The starting design was a nanobody set against the RNase A domain of a bacterial CdiA-CT protein, with its CDR loops spread over a helical face and a neighbouring loop. Affinities were not measured: every structure and outcome here comes from computation. Numbering is sequential along each chain, with no antibody scheme applied.

Target: MSSTFKNLNVAESVISRAIYYKRANIKSLLGGGNRGGRLTIVYPAGQEIGYGFSRGSTQRISMRSVRIVIELKEYNGKPYYILTAFPTP

Starting nanobody: QVQLQESGGGLEQAGDSLRLSCAASGLNFEVYSFGWFRQAPGKEREFVAYISALVGDTYYTNSVKGRFTISRDNAKNTVYLQMNSLKPEDTAVYYCARLRLLGSGFREENYDYWGQGTQVTVSS

Co-folded model of the target and the binder:
Amino acid sequence: MSSTFKNLNVAESVISRAIYYKRANIKSLLGGGNRGGRLTIVYPAGQEIGYGFSRGSTQRISMRSVRIVIELKEYNGKPYYILTAFPTP
Amino acid sequence: QVQLQESGGGLEQAGDSLRLSCAASGLNFEVYSFGWFRQAPGKEREFVAYISALVGDTYYTNSVKGRFTISRDNAKNTVYLQMNSLKPEDTAVYYCARLRLLGSGFREENYDYWGQGTQVTVSS
């Protein structure tokens, strides 16, 4: 299955909500010396944020959740960075 | 829908202190990094200071290190710039800006929302 966000603004909005949802965990891991680790967030957006296709199908699947993997490592002035993010059903 | 509004600018004497505020509207303030930029007459806008999301790490341009302090109050959705030991060279319009989550670096083009600016004037 492959998926994409509707657009960059939708991606920014839902990712910000997902990070906010896990903000205490992220702060705890960063403060606890877990720099260099990863955190996976699965967040239900409550609305369509993207679409995808199952293998061998042209039928569009509405994507209403986001999966985000963040690296707990400083990069370009950020204490963490988004390694990957994509919509899921 | 995000709005940033700076306040606290004014006329100061060299050596004085001034605190700028940047009130941000919109959701999820804590997860965004913010920067202060300034533009002196006839010059390009330049980076001054930056505060990261969540843990609040700070970064400064060399000319303000040790004199300026960026901070944030997540309960008030506000970013501050404490400016001590002001110099005439600090005279500029100061802008608050929000860094995109998916943007990187301290470069001006990676900021998606900007305030209107507040004037700081420092006389000899």
């Amino acid at each position: 299955m492959s998926s994409t966000f509707k657009n960059l603004n939708v991606a920014e909005s839902v990712i910000s909500r997902a990070i906010y949802y896990k903000r205490a965990n992220i702060k705890s891991l960063l403060g606890g010396g877990n720099r260099g680790g990863r955190l996976t967030i699965v967040y239900p957006a409550g609305q369509e944020i993207g679409y995808g296709f199952s293998r061998g199908s042209t039928q569009r699947i509405s994507m209403r959740s986001v999966r985000i993997v963040i690296e707990l490592k400083e990069y370009n002035g950020k204490p963490y960075y988004i390694l990957t993010a994509f919509p899921t059903p | 829908q995000v709005q940033l509004q700076e306040s606290g600018g004014g006329l100061e004497q060299a050596g004085d202190s001034l605190r700028l505020s940047c009130a941000a509207s919109g959701l999820n303030f804590e997860v965004y990094s913010f920067g202060w930029f300034r533009q002196a007459p006839g010059k390009e806008r330049e980076f001054v200071a930056y505060i990261s999301a969540l843990v609040g790490d700070t970064y400064y341009t060399n000319s303000v290190k040790g004199r300026f302090t960026i901070s944030r109050d997540n309960a008030k959705n506000t970013v501050y710039l404490q400016m001590n030991s002001l110099k005439p060279e600090d005279t500029a319009v100061y802008y608050c800006a929000r860094l995109r989550l998916l943007g990187s670096g301290f470069r001006e083009e990676n900021y998606d929302y900007w305030g209107q600016g507040t004037q700081v004037t420092v006389s000899s």

CDR1 lay along the target's helical S16, I19 and Y20, with binder E30 forming salt bridges to target R23 and K27. CDR2 reached from target I26 and L30 to the loop spanning E74 to Y80. CDR3 sat between that loop and target E12 and I15, hydrogen bonding through its backbone to E12 and K78.

The first step, L102I in CDR3, was predicted to be harmless, leaving the baseline unchanged. Leucine had packed against target I15, whereas isoleucine only grazed E12, I15, K78 and I82. Close packing here appeared dispensable.

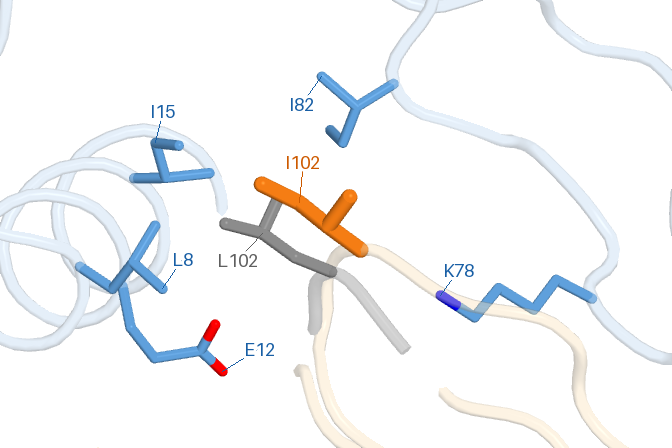
L102I near target E12, I15, K78 and I82, with the old side chain gray, the new one orange and target residues blue. In every panel, a dashed line is a polar contact in that particular model; only those that persist from model to model count as bonds in the text.

L102F was likewise predicted to be tolerated and was not kept. The ring retained target I15 and reached I82, while binder G105 gained a backbone hydrogen bond to target N76. The site apparently had room for a larger hydrophobe without rewarding it.

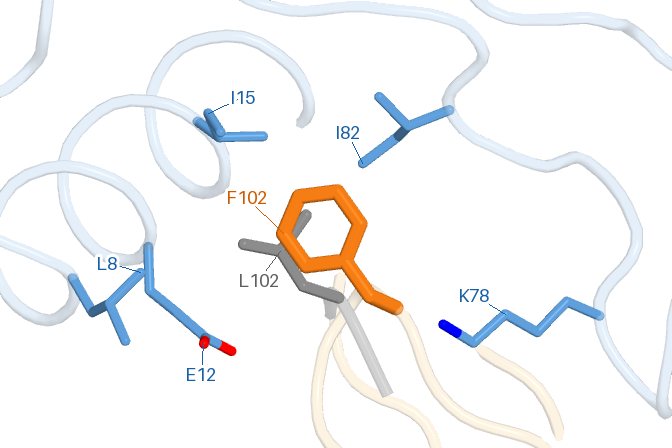
L102F beside target I15 and I82.

Next door, L101Y was predicted to be harmful. Leucine had rested against target E12, I15 and S16, its backbone bonded to E12 and K78. Tyrosine yielded no reliable pose, so crowding by the ring is only a plausible explanation.

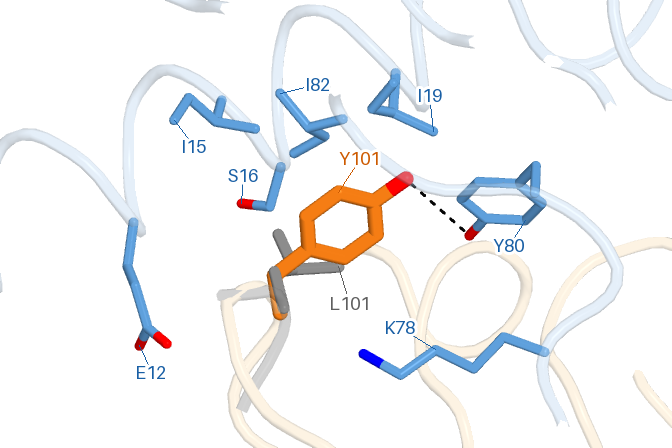
L101Y among target E12, I15, S16 and K78.

In CDR2, S52Y was predicted to be harmless, and the baseline stood. Serine had touched target P79; tyrosine also covered K78 and Y80 and hydrogen bonded to the Y80 backbone. However, binder L99 and R100 lost their contacts with target K78, which may have cancelled the gain.

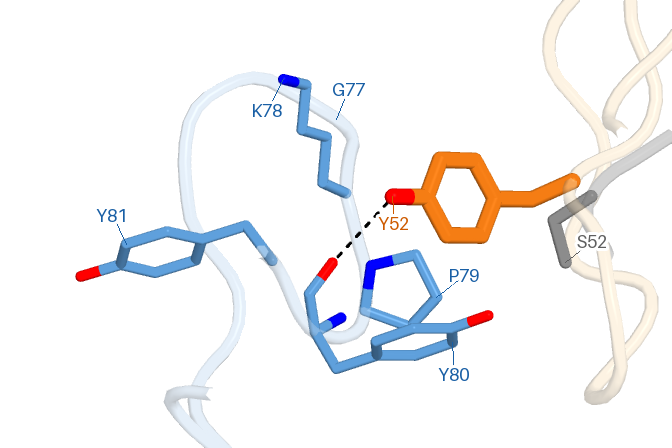
S52Y against target K78, P79 and Y80.

L99E, in CDR3, was predicted to be advantageous and became the baseline. Leucine had simply packed against target K78. Glutamate kept that contact and added a salt bridge, which probably outweighed the loss of hydrogen bonds from binder Y50 to target G77 and from binder L101 to target E12.

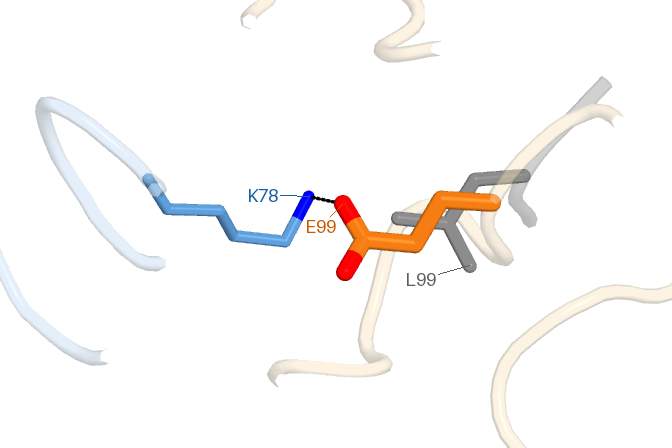
L99E beside target K78.

L101D was predicted to be severely damaging. Leucine had contacted target E12, I15 and S16, but the aspartate variant could not be placed with confidence. Burying a carboxylate beside the acidic E12 would be expected to cost both desolvation and repulsion.

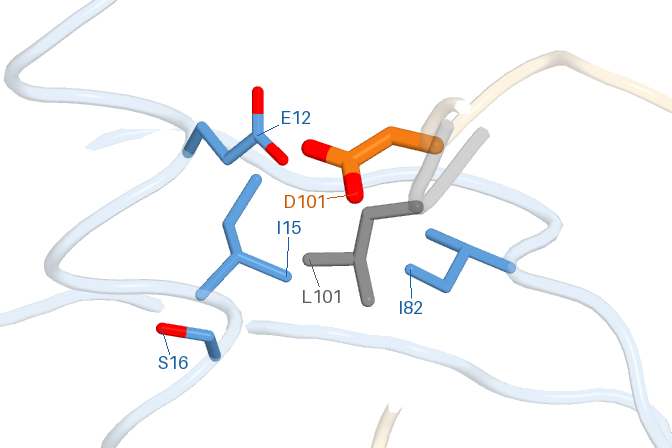
L101D laid onto the earlier design's pose, near target E12, I15 and S16.

The paired edits V55F+G105L were predicted to be harmful. In CDR2, valine had touched target L30 and P79, while phenylalanine lay along R23, I26, K27 and L30. In CDR3, leucine packed against target G77 where glycine had brushed N76. The pose shifted, costing binder E30 its salt bridge to target R23 and binder N28 its hydrogen bond to target S16. Added bulk may have displaced the nanobody, but neither edit was tested alone.

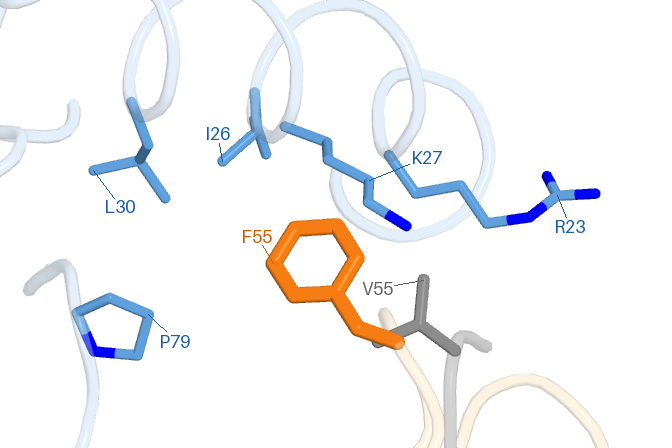
V55F near target R23, I26, K27, L30 and P79, with the old binder laid onto the new pose.

N28Q, in CDR1, was predicted to be tolerated and was not carried forward. Asparagine had hydrogen bonded to target S16 and touched Y20. The longer amide gave up that bond and lay against S16, R17 and Y20, apparently an even trade.

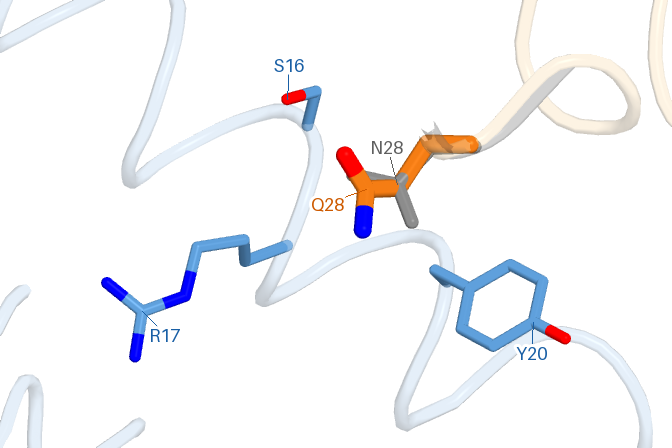
N28Q beside target S16, R17 and Y20.

L101V was predicted to be helpful and joined L99E in the baseline. Valine let go of target I15 but kept E12 and S16, and its backbone bonded to E12 and K78. Binder L102 gained a backbone hydrogen bond to target E12, and binder Y32 a hydrogen bond to target S16. Taken with the tyrosine and aspartate results, this suggested a tight site where a compact nonpolar residue lets CDR3 settle closer.

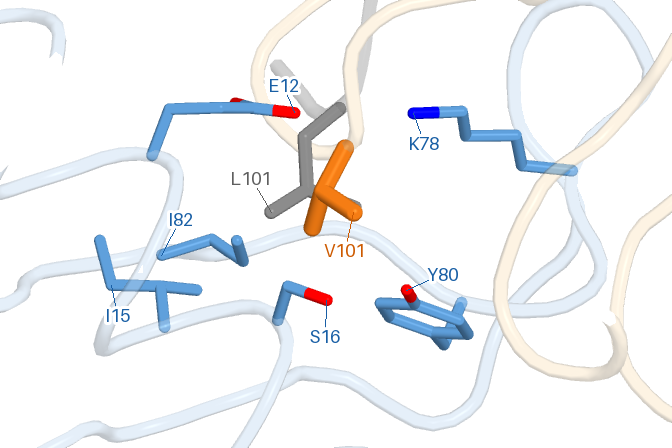
L101V among target E12, I15, S16 and K78.

For V31N in CDR1, the effect was predicted to be strongly harmful. Asparagine preserved valine's packing on target I19 and Y20 and added a hydrogen bond to the S16 backbone, while binder V101 lost its packing on target E12 and binder G105 its bond to target N76. These changes hardly explain so large a drop; the likely cost was burying a polar amide against a hydrophobic patch.

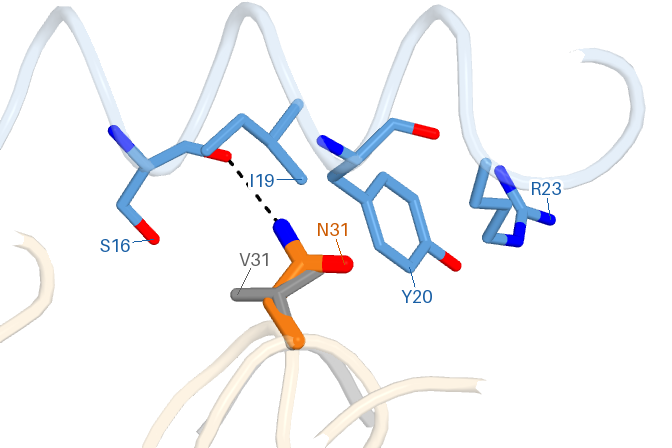
V31N against target S16, I19 and Y20.

E30D+S104R was predicted to be damaging. The shorter acid in CDR1 lost the salt bridges to target R23 and K27, only skimming R23. In CDR3, arginine kept serine's contact with target Y75 and made a backbone hydrogen bond to N76, as binder G105 lost its own. The broken salt bridges were the likelier cause, although the edits were not separated.

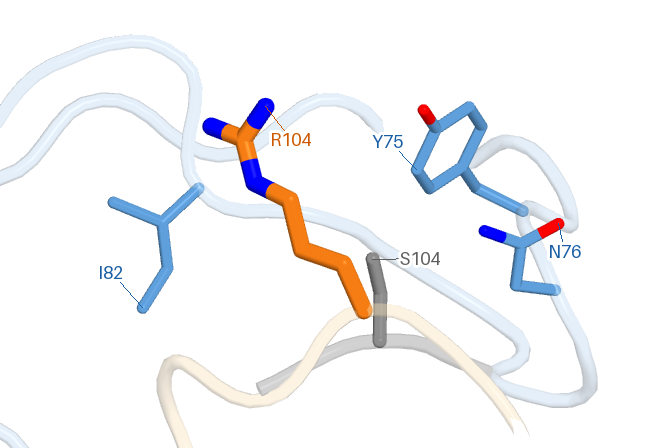
S104R near target Y75 and N76.

S33F, in CDR1, was predicted to be harmful. Serine had scarcely reached target K78, and phenylalanine packed against both K78 and P79. Binder R100 and V101 lost their backbone hydrogen bonds to K78, suggesting that the ring disturbed something more valuable than it supplied.

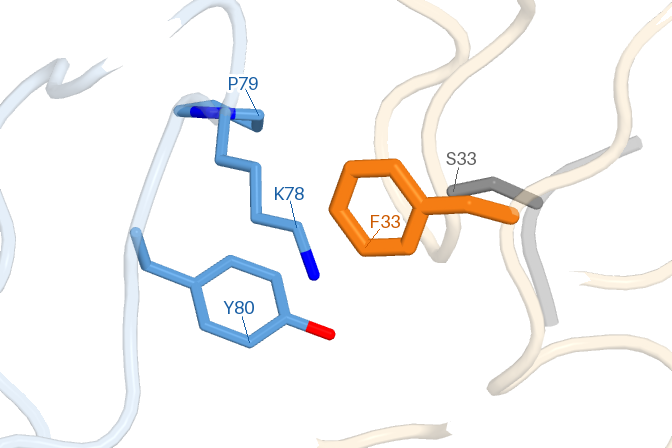
S33F against target K78 and P79.

The V31I step was predicted to be harmless, and valine stayed. Isoleucine held target I19 and Y20 and extended to S16 and R23. Binder V101 lost its packing on target E12 here too, so the contrast with asparagine pointed to hydrophobic character as what mattered at position 31.

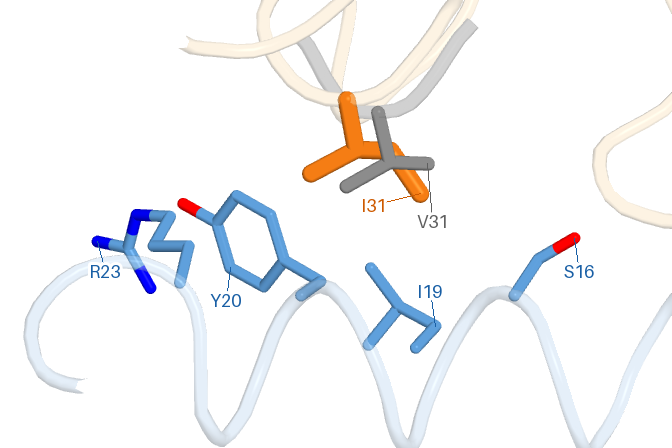
V31I among target S16, I19, Y20 and R23.

Together, E99D+L102D were predicted to be very damaging. In the baseline, binder E99 was by then only lightly touching target K78, while binder L102 packed against target E12 and I15 and bonded to E12 through its backbone. The variant had no dependable pose. An acid replacing a hydrophobe near E12 was a plausible cause, but shortening residue 99 may also have contributed.

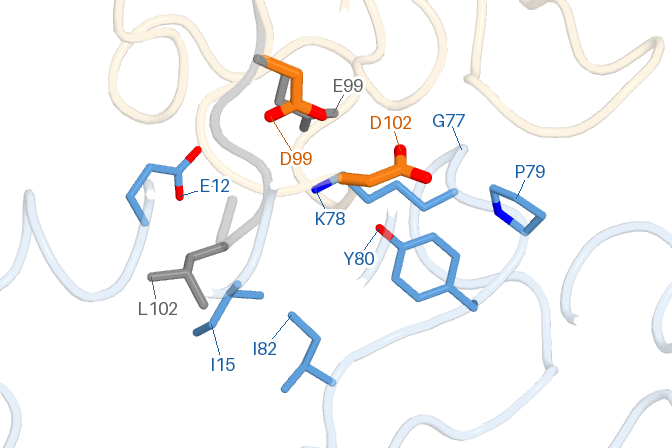
E99D+L102D laid onto the earlier design's pose, near target E12, I15 and K78.

F106Y, in CDR3, was predicted to be harmful. Both rings packed against target N76 and G77. Elsewhere, binder S104 gained a backbone bond to N76 and binder L102 lost its packing on target E12. The contacts gave no clear reason, though the hydroxyl may have been partly buried without a partner.

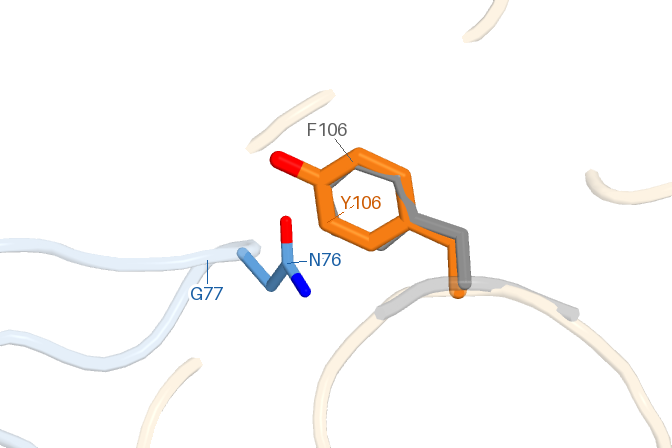
F106Y against target N76 and G77.

S52N+S104D was predicted to be advantageous and was adopted as the baseline. In CDR2, serine had been making only marginal contact with target G77 and P79; asparagine hydrogen bonded to the G77 backbone and packed against P79. In CDR3, aspartate exchanged serine's contact with target Y75 for a backbone bond to N76, while binder G105 lost its bond there. Closer engagement of the target loop may explain the gain, but neither edit can be credited alone.

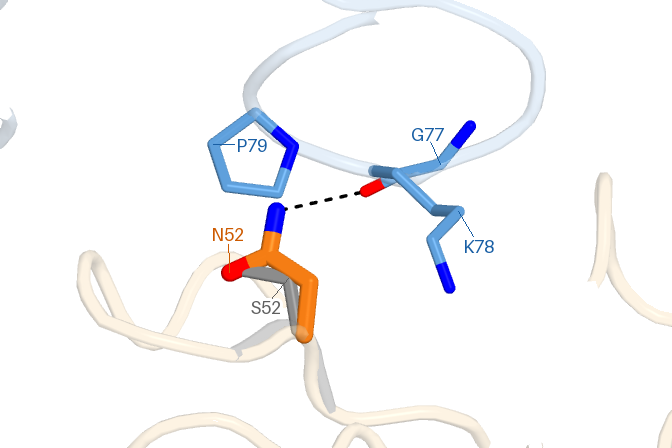
S52N beside target G77, K78 and P79.

The best design overall carried S52N+L99E+L101V+S104D. It was predicted to be far better than the start, with a confidently modelled interface that included the salt bridge from binder E99 to target K78.

Final nanobody: QVQLQESGGGLEQAGDSLRLSCAASGLNFEVYSFGWFRQAPGKEREFVAYINALVGDTYYTNSVKGRFTISRDNAKNTVYLQMNSLKPEDTAVYYCARERVLGDGFREENYDYWGQGTQVTVSS

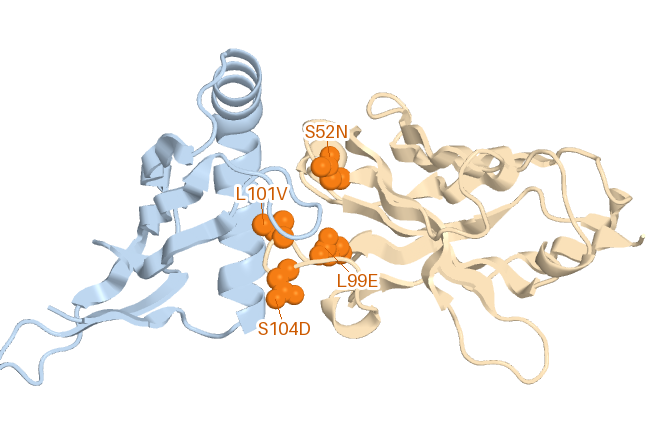
The final complex, with the target pale blue, the binder pale orange and side chains that differ from the start as orange spheres.

The predictions favored a binder that held both the target's helical face and its loop. On the helical side, that meant an aliphatic residue at binder position 31 against target I19 and Y20, a compact valine at binder 101 beside target E12 and S16, and a hydrophobe at binder 102 near target I15. Glutamate at binder 30 had the reach for target R23 and K27. On the loop side, they favored glutamate at binder 99 for target K78, CDR3 backbone bonds to that same lysine, phenylalanine at binder 106 over target N76 and G77, and binder N52 and D104 as a pair.

They disfavored a polar amide at binder 31, an acid or aromatic at 101, a ring at 33 and a hydroxyl on the ring at 106. The aspartates at 30, 99 and 102, the arginine at 104 and the added bulk at 55 and 105 remained suspect, having been tried only in pairs. Extra contact from larger side chains brought no predicted benefit, whereas matched charge and a close fit did.